Engineer: How does the starting design sit on its target, a DUF2922 domain-containing protein from Bacilli?

Target: MTSVLEMKFEAANGKILTLSLNDPKPNLTSTDVSNAMQMIINQDVFHLDGAPLAGVKQARLIDKTITDIL

Starting nanobody: QVQLQESGGGLVQAGGSLRLSCAGSGRISDFFLIAWFRQAPGKEREFVSSIFIDDDTTVYRDSVKGRFTIARDNAANAVYLQMNSLKPEDTAVYYCAAISKSTLKMYWGQGTQVTVSS

This is the structural model for those sequences.
Amino acid sequence: MTSVLEMKFEAANGKILTLSLNDPKPNLTSTDVSNAMQMIINQDVFHLDGAPLAGVKQARLIDKTITDIL
Amino acid sequence: QVQLQESGGGLVQAGGSLRLSCAGSGRISDFFLIAWFRQAPGKEREFVSSIFIDDDTTVYRDSVKGRFTIARDNAANAVYLQMNSLKPEDTAVYYCAAISKSTLKMYWGQGTQVTVSS
């Protein structure tokens, strides 16, 4: 079983930055993720094609479960 | 309990070079991103550069583009900031910061002094 936290940001130029985090801590809440994404925007640590991040677009946790049928 | 340690600061003449290093108590792969900030006396802390660990995407403050290079050194389990063509206005305490993959919190190092004399 594997998990990926996918975080999508919209930059000021309208482009989308997608950041993926493998195997996030299992007890992360939506509040934890929202606060972290806003901190990333506020710290100005990412630019996309020269534009700063401007907002949160989406976040989702993607779980993959493989069950052998045969 | 992430612990970050900066090294490589010092005194250098204008036009010179320094290489800062940031290492942690864990592996570099435990972080989502690592960044450098700096704070000069009487000024607010400002972003300098960052690197996204999974794909090596880098970002630079405009005033340091072309002079500073951030990169990871997997053999040393560290991130470094190569600072070339240093100017007196680069004088500051430089801080390493990192966002943990597991906690999504930002952790800060103690800082290292960089002084550029004319």

Analyst: The prediction finds no convincing placement for it. All structures and binding changes here are computed by a model rather than measured. Numbering runs sequentially along each chain, without an antibody scheme.

Engineer: What happens with isoleucine 99 to alanine plus methionine 106 to glutamine, both in the binder's CDR3?

Analyst: Neither original residue has a dependable contact. Predicted affinity decreases, and the candidate has no settled pose either. Both mutations remove hydrophobic surface, which may matter, but their effects cannot be separated. The start remains the running best.

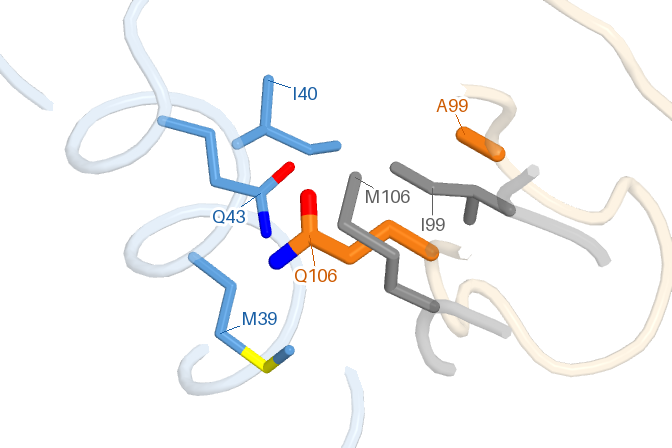
Isoleucine 99 to alanine and methionine 106 to glutamine near target Met39, Ile40 and Gln43, with old side chains gray, new ones orange and target residues blue. These views use one predicted model apiece and draw its polar contacts as dashes; some don't hold up in repeat predictions, and the text doesn't count them.

Engineer: And phenylalanine 52 to leucine in CDR2, together with lysine 101 to leucine in CDR3?

Analyst: Again, there are no reliable starting contacts. This pair also decreases predicted affinity. Placement stays uncertain, so contacts offer no explanation, and neither mutation is kept.

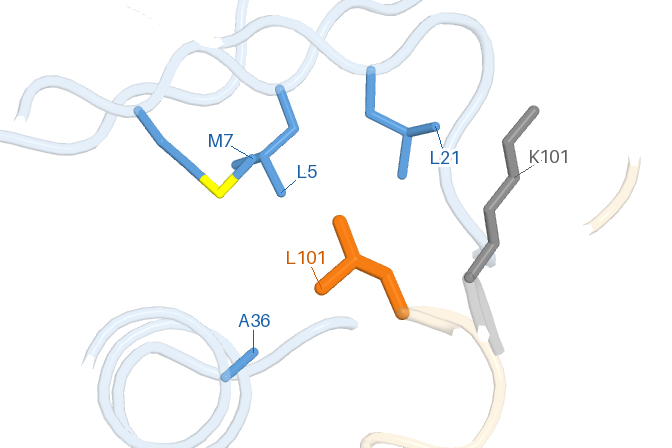
Lysine 101 to leucine near target Leu5, Met7, Leu21 and Ala36, with the old binder superimposed on the new pose.

Engineer: What about isoleucine 34 to valine in CDR1?

Analyst: Ile34 has no established partner, and predicted affinity is essentially unchanged. The valine makes no consistent contact with the target, so losing one carbon here probably matters little. The starting design stays.

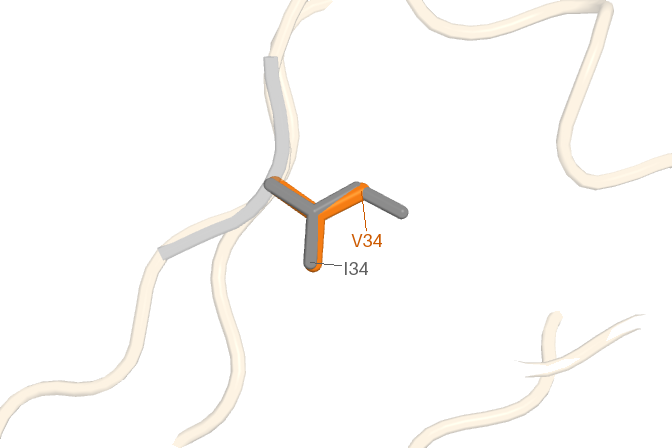
Isoleucine 34 to valine, with no target residue near enough to draw.

Engineer: How does serine 50 to leucine in CDR2 fare?

Analyst: Ser50 has no defined contact in the unplaced starting design. With leucine, predicted affinity increases sharply. The binder now adopts a definite pose, with Leu50 against target Val45 and Phe46. A branched hydrocarbon can cover these greasy loop residues as a small polar serine cannot, which probably anchors the interface. This becomes the running best.

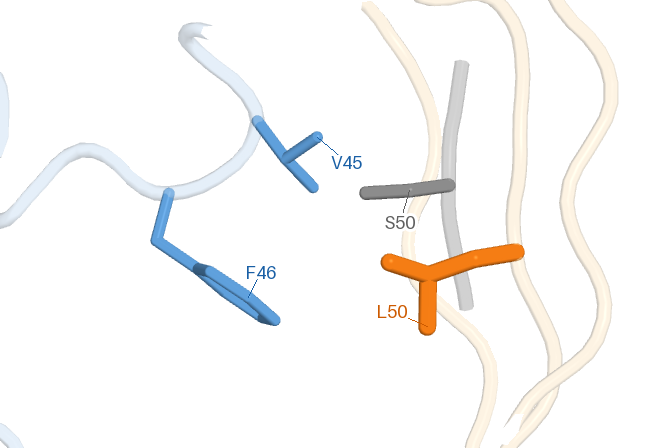
Serine 50 to leucine beside target Val45 and Phe46.

Engineer: On that background, what does methionine 106 to glutamine do alone?

Analyst: Met106 rests against Met39 and Gln43 on the target's helix. The mutation brings a large decrease in predicted affinity, and the pose becomes uncertain. Glutamine is similar in length but ends in a polar amide, suggesting that this spot needs methionine's nonpolar character. Met106 stays.

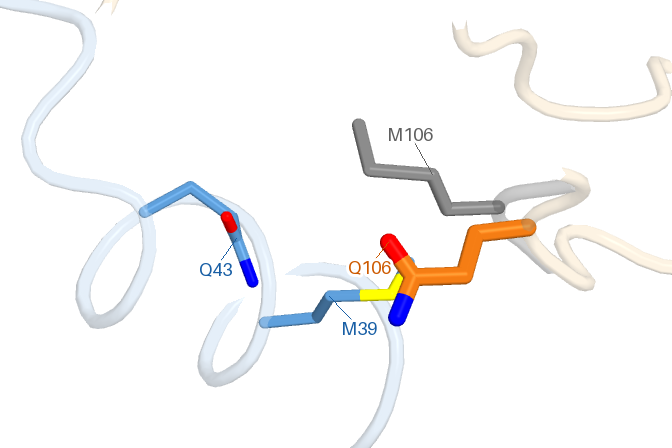
Methionine 106 to glutamine beside target Met39 and Gln43.

Engineer: And methionine 106 to proline?

Analyst: The same contacts with target Met39 and Gln43 are at stake. Predicted affinity decreases steeply, with no reliable placement left. Proline is nonpolar, but it is short and constrains the backbone, so it probably cannot reproduce methionine's reach. It is discarded.

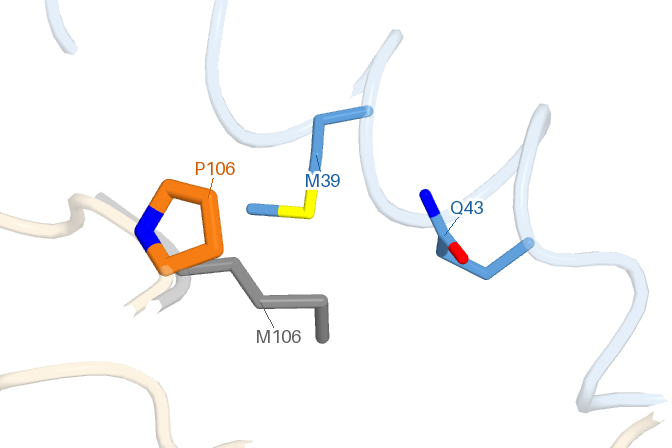
Methionine 106 to proline near target Met39 and Gln43, with the variant overlaid on the earlier pose.

Engineer: What comes of isoleucine 99 to threonine?

Analyst: Ile99 lies against the same target helix, at Met39 and Ile40. Here predicted affinity decreases greatly, and the model cannot place the binder with confidence. Threonine keeps the branched shape but is smaller and carries a hydroxyl, likely a poor match for two hydrophobic partners. Ile99 is retained.

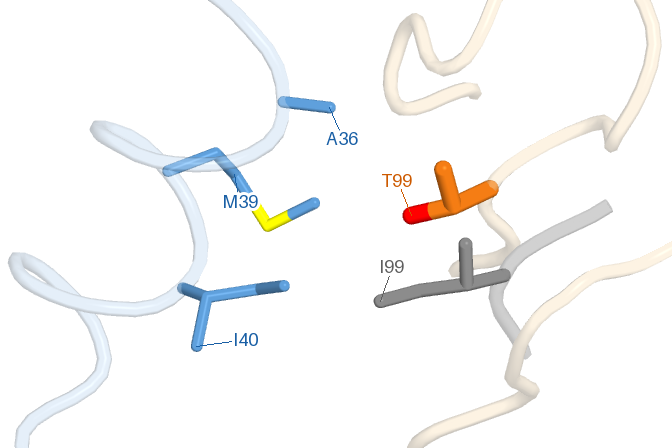
Isoleucine 99 to threonine beside target Ala36, Met39 and Ile40.

Engineer: Suppose aspartate 55 to arginine in CDR2 comes with methionine 106 to valine?

Analyst: Asp55 has no persistent partner, while Met106 meets target Met39 and Gln43. Together the mutations produce a large decrease in predicted affinity and leave the pose unresolved. Shortening residue 106 is a plausible cause, but this candidate cannot distinguish that from the charge reversal. Both are dropped.

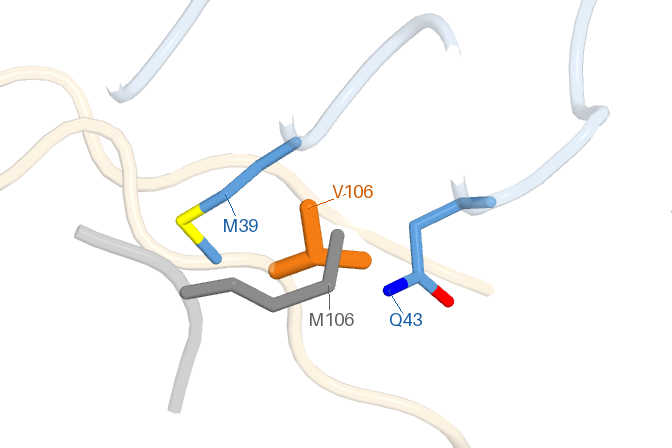
Methionine 106 to valine beside target Met39 and Gln43.

Engineer: How about threonine 103 to valine in CDR3?

Analyst: Thr103 only grazes target Leu28. Predicted affinity decreases substantially. Val103 brushes target Lys25 instead, and the binder's neighboring Leu104 loses its contact with target Val33. Replacing the hydroxyl with a methyl may shift the loop, so even a peripheral residue could matter by positioning its neighbor. The threonine stays.

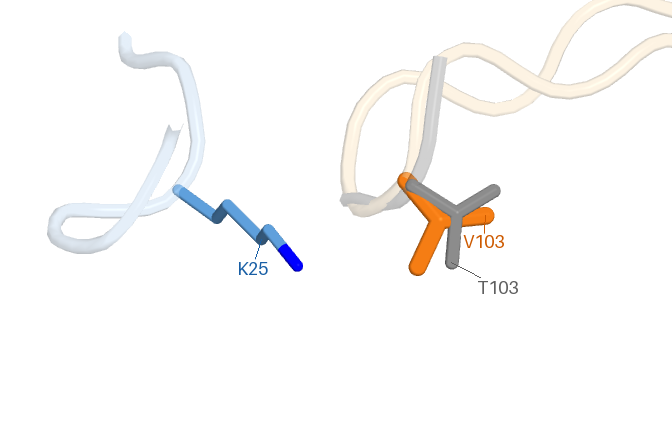
Threonine 103 to valine near target Lys25.

Engineer: What does aspartate 54 to histidine in CDR2 do?

Analyst: Asp54 makes light contact with target Asn22. The result is a steep decrease in predicted affinity and no trustworthy pose. So faint a contact hardly explains that, though a bulkier ring may fit poorly where a small carboxylate could accept hydrogen bonds. The running best is unchanged.

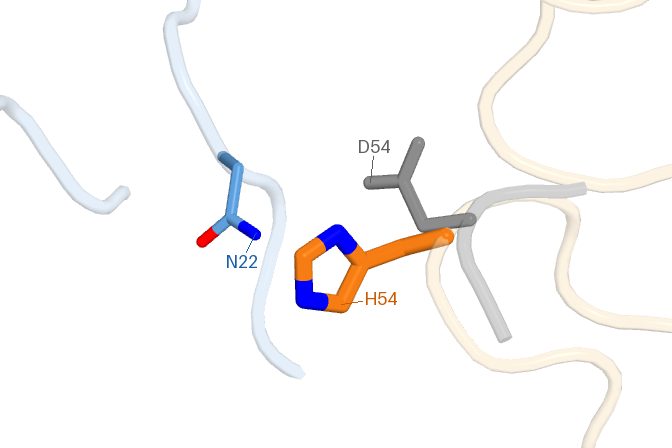
Aspartate 54 to histidine near target Asn22.

Engineer: And lysine 101 to arginine?

Analyst: Lys101 leans on Leu21 in a target strand. Predicted affinity increases with this mutation. Arginine preserves that contact and adds a hydrogen bond to the backbone of target Asn22, while the binder's Phe32 gains contact with target Ser20. The guanidinium group probably supplies extra reach and hydrogen-bond donors without sacrificing the packing of a long chain. Arg101 joins Leu50 in the running best.

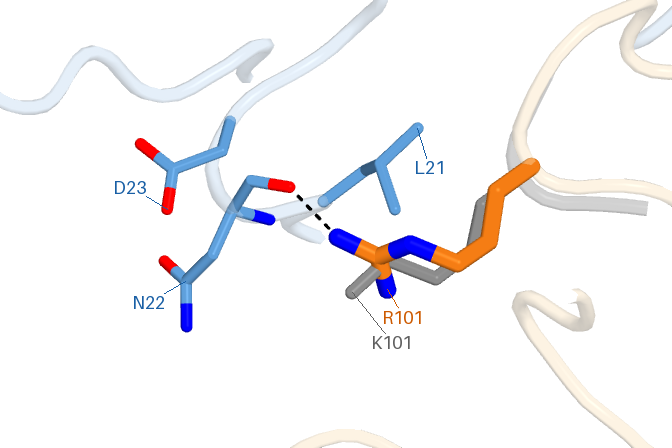
Lysine 101 to arginine beside target Leu21, Asn22 and Asp23.

Engineer: With Arg101 present, what about methionine 106 to valine by itself?

Analyst: Met106 still sits against target Met39 and Gln43. Predicted affinity decreases heavily, and the placement becomes unreliable. Valine is therefore damaging without any mutation at 55, and it is not kept. Alongside glutamine and proline, it suggests that this position needs both length and hydrophobicity.

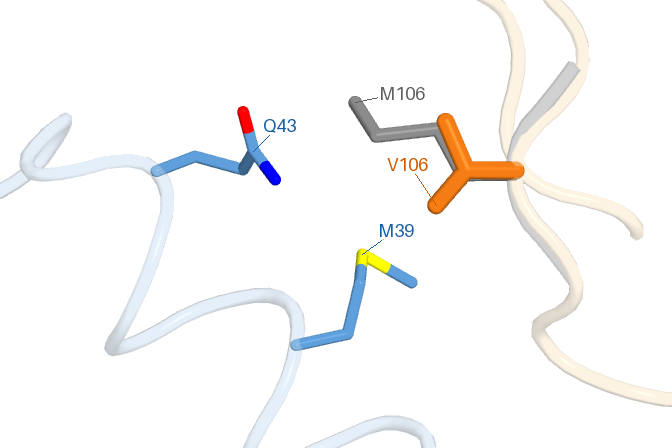
Methionine 106 to valine near target Met39 and Gln43, with the variant superimposed on the earlier pose.

Engineer: How does arginine 101 to tyrosine turn out?

Analyst: Arg101 contacts target Leu21 and hydrogen-bonds to the Asn22 backbone. A large decrease in predicted affinity follows, with no clear pose. Tyrosine can donate a hydrogen bond, but its rigid, uncharged ring probably cannot follow the path available to lysine or arginine. Arg101 remains.

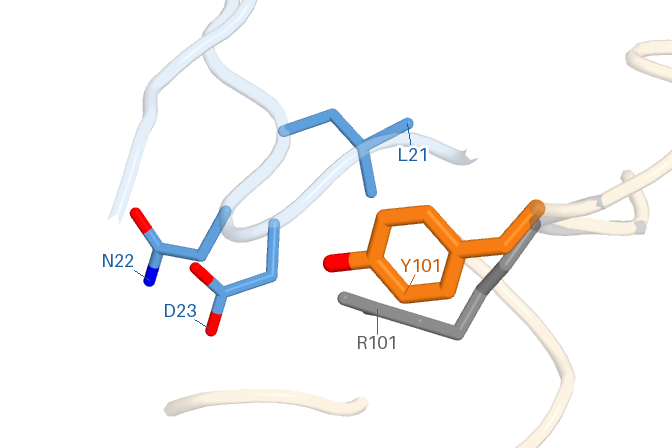
Arginine 101 to tyrosine near target Leu21, Asn22 and Asp23, with the variant overlaid on the earlier pose.

Engineer: What about phenylalanine 32 to leucine in CDR1?

Analyst: Phe32 covers target strand residues Met7, Ser20 and Leu21. Predicted affinity decreases sharply, and the pose is no longer secure. Leucine is still hydrophobic, so the ring's broad, flat face is probably what suits this surface. The phenylalanine stays.

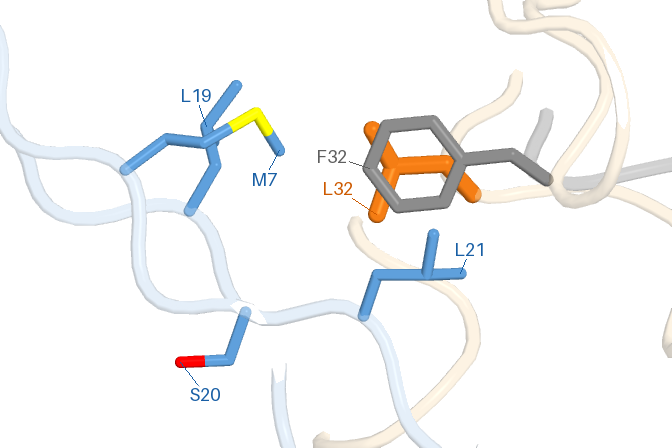
Phenylalanine 32 to leucine beside target Met7, Leu19, Ser20 and Leu21.

Engineer: And leucine 33 to methionine in CDR1, combined with serine 102 to tryptophan in CDR3?

Analyst: Leu33 has no regular target contact, and Ser102 lies against target Lys25. The pair increases predicted affinity. Met33 lightly touches target Leu19 and Ile40, while Trp102 keeps the Lys25 contact. Methionine's reach or the indole's larger surface against the lysine chain could help, but neither mutation can be credited alone. Both enter the running best.

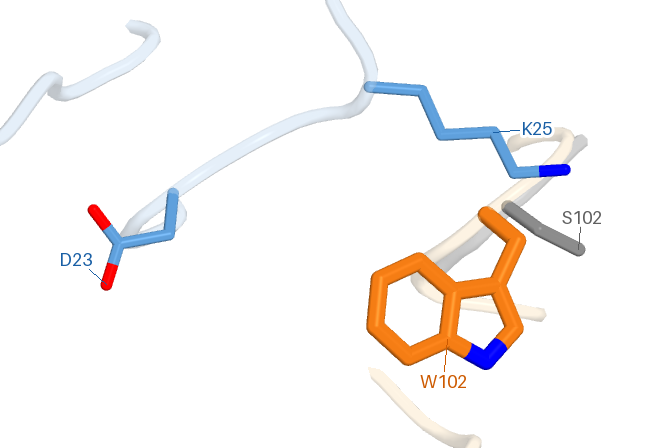
Serine 102 to tryptophan beside target Asp23 and Lys25.

Engineer: What happens with leucine 50 to serine, restoring the original residue?

Analyst: Leu50 is nestled against target Val45 and Phe46. Reverting it decreases predicted affinity by a wide margin and leaves the binder without a settled position. The later mutations apparently cannot substitute for this hydrophobic anchor, so leucine is retained.

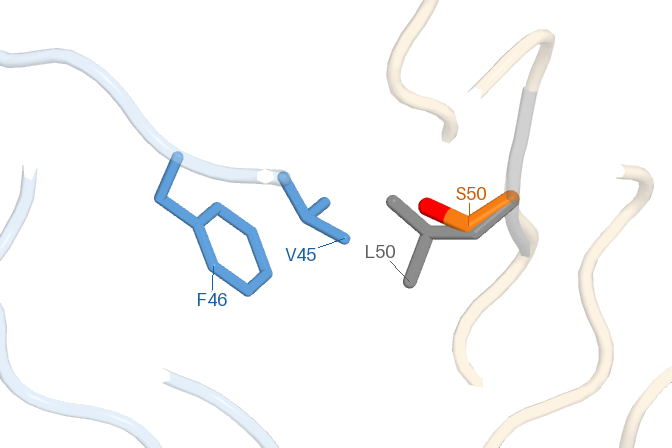
Leucine 50 to serine near target Val45 and Phe46, with the variant superimposed on the earlier pose.

Engineer: Which design is best overall?

Analyst: It carries leucine 33 to methionine, serine 50 to leucine, lysine 101 to arginine and serine 102 to tryptophan. Its predicted affinity is far above that of the start, and its interface is modelled with confidence.

Final nanobody: QVQLQESGGGLVQAGGSLRLSCAGSGRISDFFMIAWFRQAPGKEREFVSLIFIDDDTTVYRDSVKGRFTIARDNAANAVYLQMNSLKPEDTAVYYCAAISRWTLKMYWGQGTQVTVSS

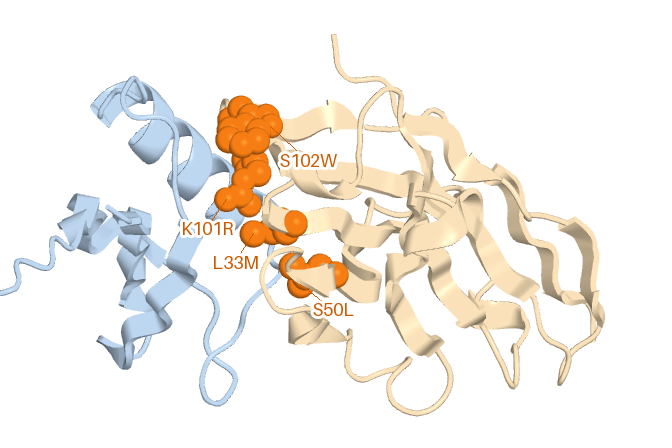
The whole final complex, with the target pale blue, the binder pale orange and side chains that differ from the start as orange spheres.

Engineer: What does this target want from a binder?

Analyst: The predictions favor broad hydrophobic coverage. Binder Leu50 covers target Val45 and Phe46, flanked by Phe52 on Leu19 and Phe46, and by framework Phe37 and Phe47 on Val45. Along the target's helix, substantial nonpolar side chains fit: binder Ile99 on Met39 and Ile40, the long Met106 on Met39 and Gln43, and Leu104 on Val33, Ala36 and nearby Leu28.

The target's strands favor an aromatic ring at binder position 32. Target Asn22 takes hydrogen bonds from the binder's long, flexible Arg101 and compact Asp54. Binder Trp102 against target Lys25 is favored as a pair with Met33.

The predictions argue against small or polar replacements at binder positions 50, 99 and 106, leucine at 32, histidine at 54 and tyrosine at 101. They also favor keeping Thr103, since even the similarly shaped valine appears to disturb the packing next door.